# Antibody swaps against an ArsR family regulator

The target is a DNA-binding transcriptional regulator of the ArsR family from Sphingomonadaceae.

Target sequence: MKNEMIAVVDRASAFLKALSGRSRFLLLCHLLDGEKSVGELARLTEARDTAVSQQLALLRREGMVAARRDGQMIFYTLASEEARQMLEAMYDLFYKQDAAEVQQVQEAIPA

Starting antibody heavy (HC) and light (LC) variable domains, each numbered sequentially: VH: QVQLVQSGAEVKKPGASVKVSCKAFGYTFSAYVMHWVRQAPGQGLEWVGWINLGNGLTNYAQKFQGRVTMTRDTSISTAYMELSRLRSDDTAVYYCAREDLDISGMDIWGQGTMVTVSS VL: DIQMTQSPSSVSASVGDRVTIACRASESVYALLNWYQQRPGKAPQLLIYAASNLHSGVPSRFSGSGSGTDFTLTINSLQPEDFATYYCQQEVIDPITFGGGTKLEIK

A model of the two together, with the target as the first chain:
């Protein structure tokens, strides 16, 4: 019981660490809507192919992404359901709060 | 000061199993991936698989799938590779090698463990 | 699987020479290409990661270049300790694969 709780905490902590960092988080966000090549991800993040490919290799070892070959290109997909759910939750949390704050400001302005 | 120390040489008969250990010193064990790479006598390097030491995720080369198991014990900073149903062409030096989760490349290697499979 | 082809398979050279070793991938590996040195009877040691970055403690006479499918390791002014076998390795996709090695021998 206590050992099982510690194992869950350790796994969750490692997972959150793997998501941390602007470049990793941004790459994962761009994979939410489908697989992309290194070149596509580099354009979307305005980063060099070398930096993107290195980050994707690290994310693959964390279990966050999977790589597959299609002809001469390598495509990356989200491979972690936990990451997908977390990213969607983060979008809902921050984006909805930003939209609600804008709406509250607009509603407070007297006509 | 950072080093990987592997268990000693093993002589096994065909059909047996071997479990090689790799103990880490001088760094945070769980922040790395551990690769296992083997080298048959006079041959090049062959990747066996990796284990993420933090979360336990593994991936094995297809030729070892079903025969290899990689584990770790974070409380003693030790990784293990077990290879079952040994055959003579499994005779090789088996290396553990760490890789940083932030920087690519197997930067620290163990000294190697010779596994000899003979009747 | 991505095949890694090294050339030459062996080379003889003298102390002070400049040597280049080629590594070709069967498919693009972008810049995810590492180089290792293995002295006889020893474990491999990382020389260069991500095509061109020197690992900590590696002498500056070593350099790497290339991207995509074609990569080169260059050793300027060979020293006696540089006589070893050199391996390239891709890590863009599992299974991780190594080149067949290039043995650098004293002439």

Every structure described here, and every gain, loss or tie, is computed rather than measured.

## HC Val33Asp, HC Asp102Ile and LC Glu27Asp

What happens when these swaps alter three loops at once?

Prediction: The mutant scores below the starting sequence, which remains the working design. Originally, HC Val33 rests against target Arg61, while HC Asp102 and LC Glu27 form salt bridges with target Arg24 and Arg69, respectively. Isoleucine cannot keep a salt bridge, but the mutant has no reliable modelled complex, so the cause is uncertain.

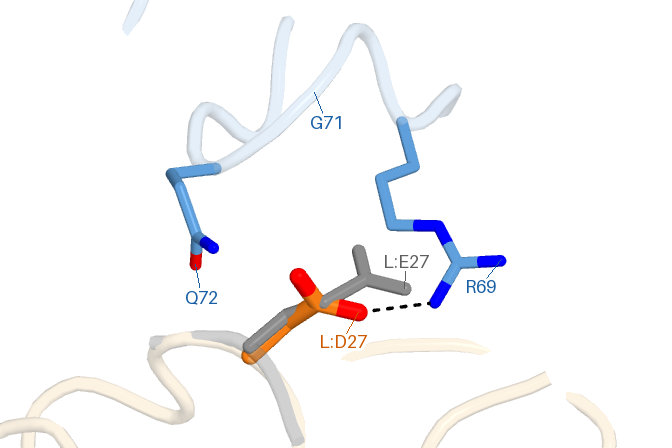
LC Glu27Asp is shown near target Arg69 and Gln72, with the old side chain gray, the new one orange and target residues blue. Dashes in these pictures mark polar contacts in a single prediction; the discussion ignores those that don't recur across predictions.

## HC Asn52Ser and LC Asp94Ser

How does serine fare at these CDR-H2 and CDR-L3 positions?

Prediction: The pair scores below the working design. HC Asn52 hydrogen-bonds to the backbone of target Arg61, and LC Asp94 pairs with target Arg60. Serine is shorter and uncharged, so it may weaken both links, though the mutant's placement is unsure.

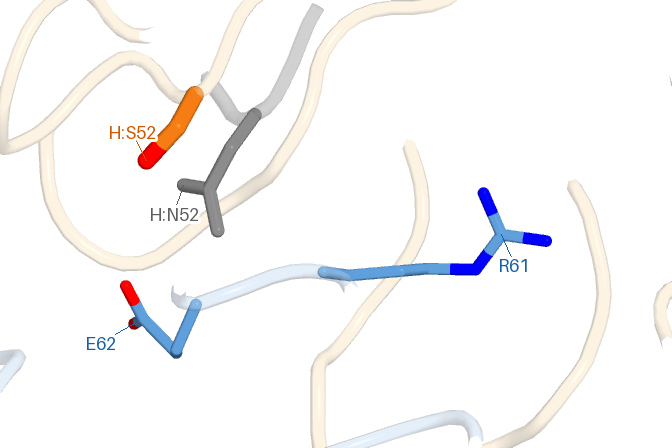
HC Asn52Ser appears beside target Arg61 and Glu62.

## HC His35Trp, HC Glu99Gln and LC Leu32Tyr

What comes of two larger side chains and one less charge?

Prediction: This combination scores below the working design. Beforehand, HC His35 grazes target Arg61, HC Glu99 forms a salt bridge with it, and LC Leu32 lies against target Ser53, Gln54 and Ala57 on a helix. Lost charge pairing and crowding are both plausible, but no dependable structure separates them.

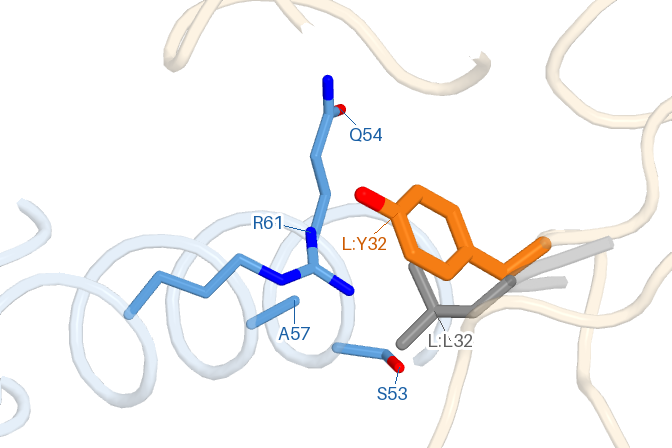
LC Leu32Tyr is drawn with target Ser53, Gln54, Ala57 and Arg61.

## HC Met34Val

Does a smaller side chain matter at this CDR-H1 position?

Prediction: The mutant scores about level with the working design, and methionine stays. Neither residue makes lasting contact with the target. A salt bridge appears between HC Asp102 and target Lys17, without evident benefit.

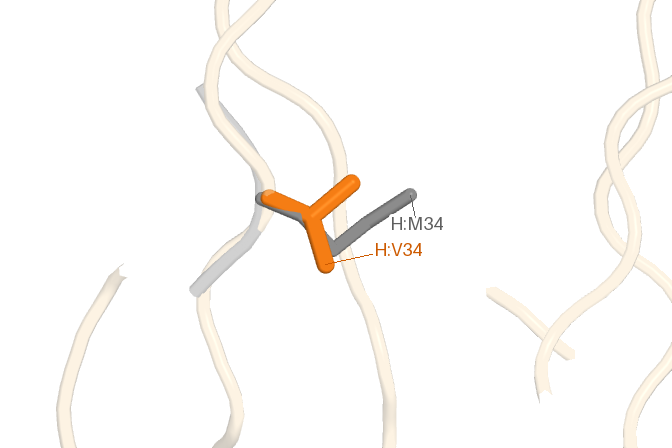
HC Met34Val has no target residue near enough to draw.

## HC His35Asp and LC Leu32Tyr

What if an acid in CDR-H1 accompanies tyrosine in CDR-L1?

Prediction: Together they score below the working design. Aspartate might attract nearby target Arg61, but the new contacts cannot be trusted. Both mutants carrying LC Leu32Tyr lose ground, hinting that the ring fits poorly against the target helix, although neither isolates it.

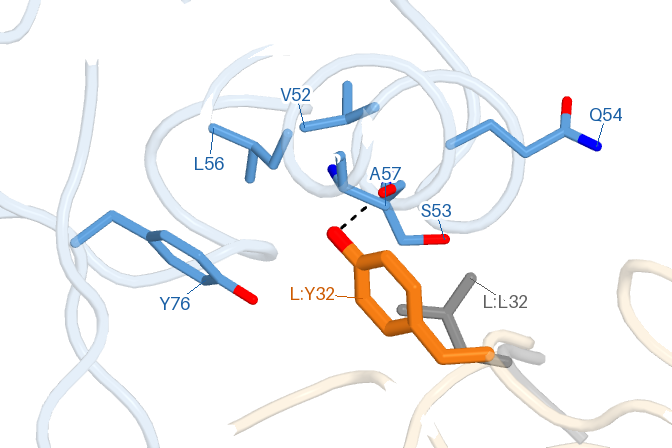
LC Leu32Tyr is shown with target Ser53, Gln54, Ala57 and Tyr76.

## HC Asn55Asp and LC Tyr30Arg

What do new charges in CDR-H2 and CDR-L1 do?

Prediction: The result scores below the working design. HC Asn55 sits at the edge of target Glu62, which could repel an aspartate. LC Tyr30 covers target Val38 and Ser53, a surface that may suit a ring better than a charge. No firm model of the mutant confirms either idea.

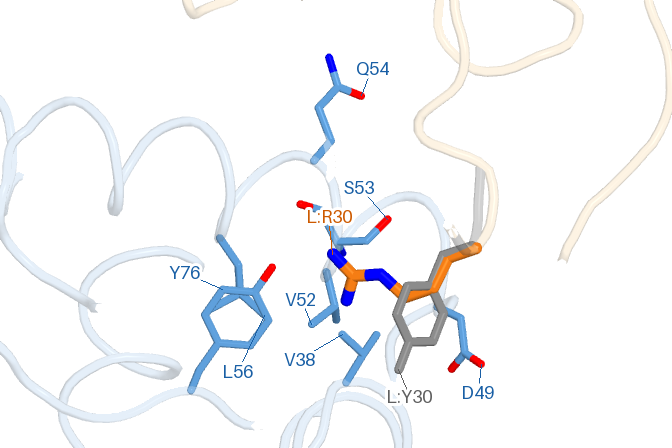
LC Tyr30Arg, laid onto the earlier design's pose, appears with target Val38, Asp49 and Ser53.

## HC Asn52Gln and LC Tyr30Ile

How do a longer amide and a branched hydrocarbon compare?

Prediction: They score below the working design. Glutamine may overshoot the hydrogen bond from HC Asn52 to the target Arg61 backbone, and isoleucine may cover target Val38 and Ser53 less fully than tyrosine. How this mutant sits is unresolved.

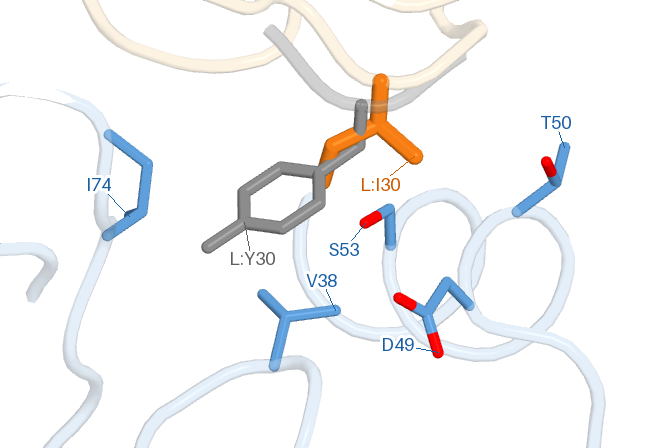
LC Tyr30Ile is drawn near target Val38, Ser53 and Ile74.

## HC Val33Asp, LC Ala31Tyr and LC Ile93Tyr

What follows from trading three nonpolar residues for an acid and two rings?

Prediction: The mutant scores below the working design. HC Val33 originally meets target Arg61, LC Ala31 meets target Thr50, and LC Ile93 meets target Ala67 and Arg68. Changes in polarity and bulk could disturb this packing, but there is no reliable structure to show where.

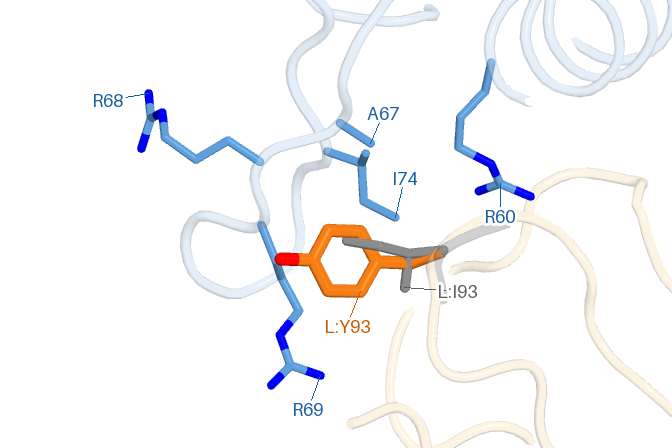
LC Ile93Tyr appears with target Ala67, Arg68, Arg69 and Ile74.

## HC Leu101Asn

What does a polar side chain do at this CDR-H3 position?

Prediction: The mutant scores above the working design and replaces it. HC Leu101 had packed against target Glu62 and hydrogen-bonded to target Arg24 through its backbone. Asparagine only brushes target Leu58, and the salt bridge from HC Asp102 to target Arg24 disappears. These contacts do not explain the gain, but they suggest that target Arg24 is dispensable.

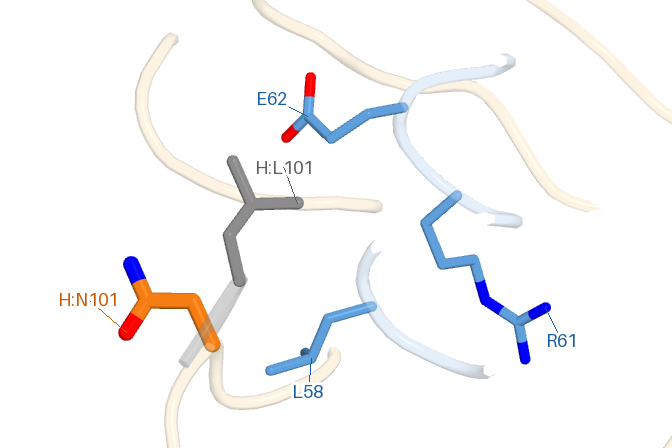
HC Leu101Asn is shown with target Leu58, Arg61 and Glu62.

## LC Tyr30Met

How does a flexible side chain compare with this CDR-L1 ring?

Prediction: Methionine scores below the working design. Tyrosine spans target Val38, Asp49 and Ser53, whereas methionine touches target Val38 and Ile74. The HC gains contacts, but the LC loses backbone hydrogen bonds to target Arg69 and Tyr76. The ring may help seat the LC, consistent with the earlier arginine and isoleucine mutants.

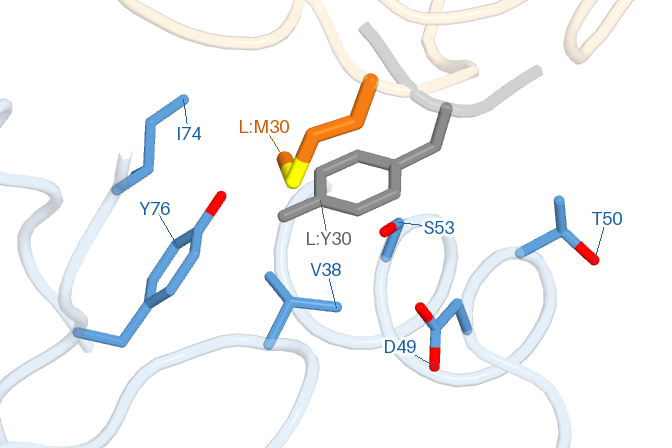
LC Tyr30Met is drawn among target Val38, Asp49, Ser53 and Ile74.

## HC Val33Glu, LC Glu91Asp and LC Asp94Glu

What happens when one acid is added and two others change length?

Prediction: This mutant scores far below the working design. Before the swaps, HC Val33 packs against target Arg61, LC Asp94 pairs with that arginine, and the LC Glu91 backbone bonds to target Arg60. The new arrangement is uncertain. Every mutant with an acid at HC position 33 has lost ground, so nonpolar packing may matter there, though other swaps always come along.

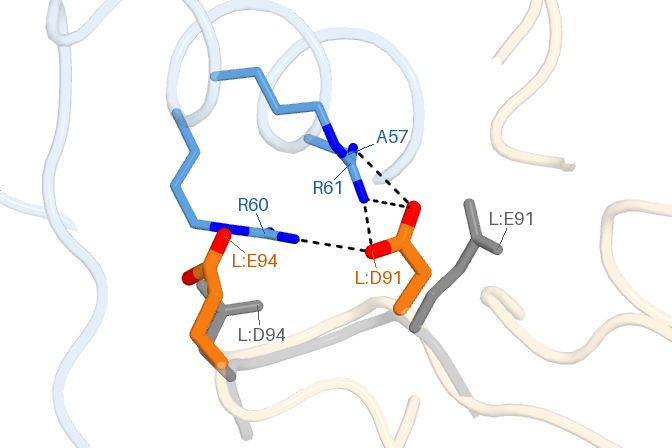
LC Glu91Asp and LC Asp94Glu appear with target Ala57, Arg60 and Arg61.

## HC Ser104Leu and LC Asp94Glu

How does leucine in CDR-H3 combine with a longer acid in CDR-L3?

Prediction: The pair scores far above the working design, and both swaps are carried forward. HC Ser104 scarcely reaches target Leu58, while leucine lies along target Gln54, Ala57 and Leu58. LC Glu94 forms salt bridges with both target Arg60 and Arg61, where aspartate reached only the latter.

Fuller helix coverage and longer reach probably outweigh the loss of some LC backbone hydrogen bonds, although the credit cannot be divided. LC Asp94Glu also looks unlikely to explain the previous drop by itself.

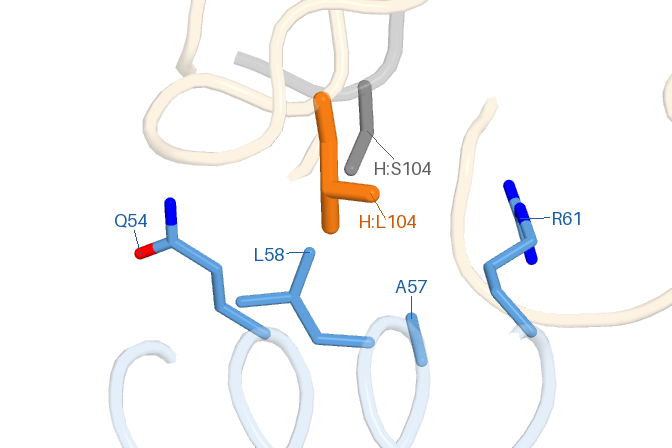
HC Ser104Leu is shown beside target Gln54, Ala57, Leu58 and Arg61.

## LC Glu27Asp

Does the length of this CDR-L1 acid matter?

Prediction: The mutant roughly ties with the working design and is not kept. Aspartate preserves the salt bridge to target Arg69 and adds a hydrogen bond to target Gln72, while LC Ile93 loses its packing against that arginine. Either acid seems adequate, which points toward the HC swaps as the first mutant's problem.

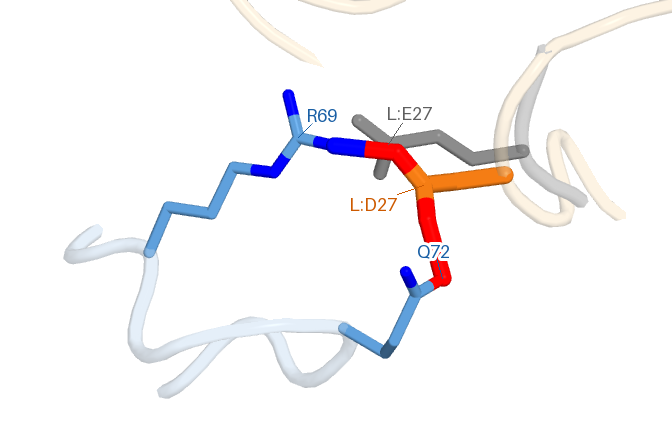
LC Glu27Asp is drawn with target Arg69 and Gln72.

## HC Trp50Gln, HC Glu99Tyr and LC Ile93Val

What comes of removing one aromatic residue, adding another and trimming an isoleucine?

Prediction: The combination scores far below the working design. HC Trp50 packs against target Arg60 and Arg61, while glutamine offers only a hydrogen bond to the latter. HC Tyr99 still touches target Arg61 but cannot form glutamate's salt bridge, and LC Val93 no longer reaches target Ile74. Losing both aromatic cover and charge pairing around the arginines is a plausible cause.

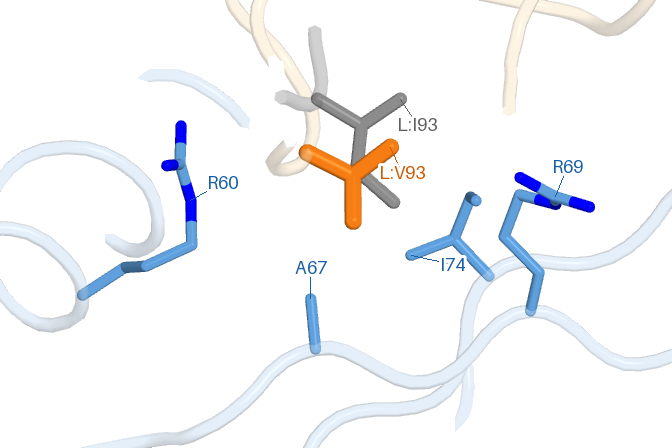
LC Ile93Val appears near target Ala67, Arg69 and Ile74.

## LC Leu32Asn, LC Glu91Asp and LC Ile96Phe

How do these CDR-L1 and CDR-L3 swaps fare together?

Prediction: They score below the working design. LC Asn32 hydrogen-bonds to target Ser53 but gives up leucine's packing against target Thr50 and Gln54. LC Asp91 loses glutamate's salt bridge to target Arg61, presumably through shorter reach. LC Phe96 meets that arginine more fully than isoleucine does, apparently without making up the difference.

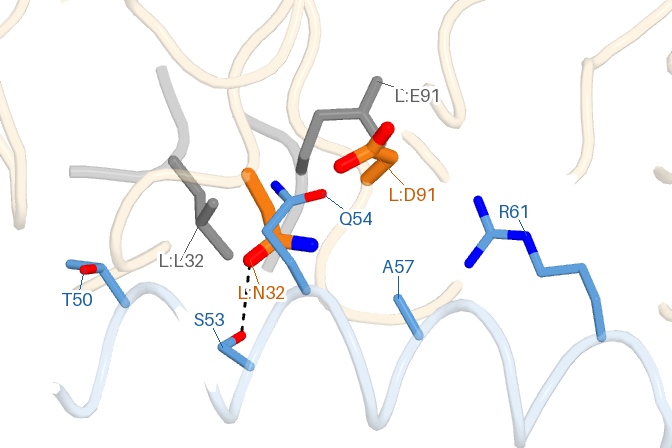
LC Leu32Asn and LC Glu91Asp are shown with target Thr50, Ser53, Gln54 and Arg61.

## HC Trp50Phe, HC Asn101Leu and LC Val92Asn

What if leucine returns to CDR-H3 alongside a smaller ring and a new amide?

Prediction: This mutant scores above the working design, and all three swaps are kept. HC Phe50 stays against target Arg61 but leaves target Arg60. HC Leu101 now packs against target Leu58 and Arg61, where asparagine made only glancing contact. LC Asn92 keeps valine's backbone hydrogen bond to target Arg60, and HC Asn55 gains one to the target Glu62 backbone.

Leucine has different partners than it did at the start, so its value may depend on its surroundings. No single swap can claim the gain.

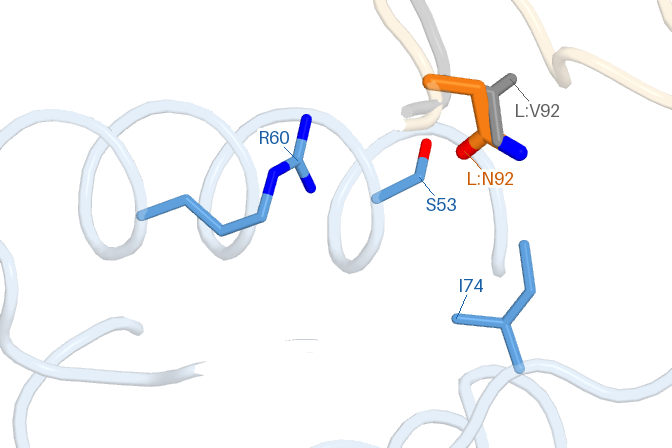
LC Val92Asn is drawn with target Ser53, Arg60 and Ile74.

## HC Phe50Tyr

What does a hydroxyl on this CDR-H2 ring change?

Prediction: Tyrosine scores about even with the working design, so phenylalanine stays. Both rings rest against target Arg61, suggesting that the aromatic face matters more than the hydroxyl.

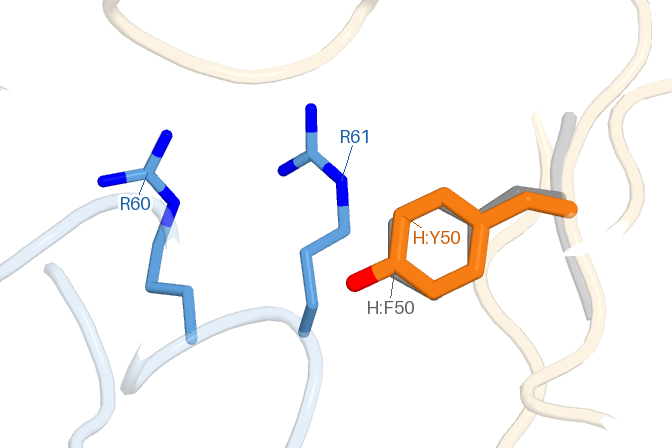
HC Phe50Tyr appears beside target Arg60 and Arg61.

## What does this target want from a binder?

The best design carries HC Trp50Phe, HC Ser104Leu, LC Val92Asn and LC Asp94Glu, with HC position 101 back at leucine. It scores far above the start, and its interface is modelled with confidence.

Final sequences: VH: QVQLVQSGAEVKKPGASVKVSCKAFGYTFSAYVMHWVRQAPGQGLEWVGFINLGNGLTNYAQKFQGRVTMTRDTSISTAYMELSRLRSDDTAVYYCAREDLDILGMDIWGQGTMVTVSS VL: DIQMTQSPSSVSASVGDRVTIACRASESVYALLNWYQQRPGKAPQLLIYAASNLHSGVPSRFSGSGSGTDFTLTINSLQPEDFATYYCQQENIEPITFGGGTKLEIK

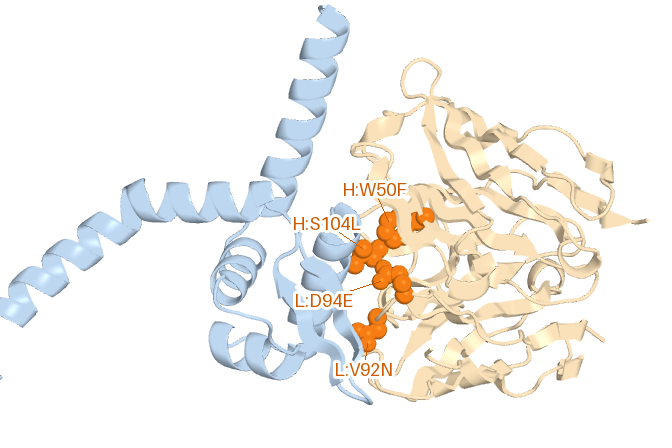
The whole final complex shows the target in pale blue and the binder in pale orange, with side chains that differ from the start as orange spheres.

The predictions favor surrounding target Arg60 and Arg61 with both acids and nonpolar surfaces. HC Glu99, LC Glu91 and LC Glu94 pair with target Arg61, and LC Glu94 also reaches target Arg60. HC Val33, HC Leu101 and an aromatic ring at HC position 50 pack against target Arg61, while HC Asn52 holds its backbone.

Along the target helix, they favor leucine at HC position 104 and LC position 32, with LC Tyr30 extending to target Val38. On the target strands, they favor LC Ile93 against Ala67 and Ile74, and accept either acid at LC position 27 opposite target Arg69.

The clearest swap to avoid is LC Tyr30Met, which loses ground alone. Evidence from combined swaps also argues against an acid at HC position 33, replacing HC Asn52 or LC Leu32, shortening LC Glu91, and stripping charge and aromatic cover from around target Arg61.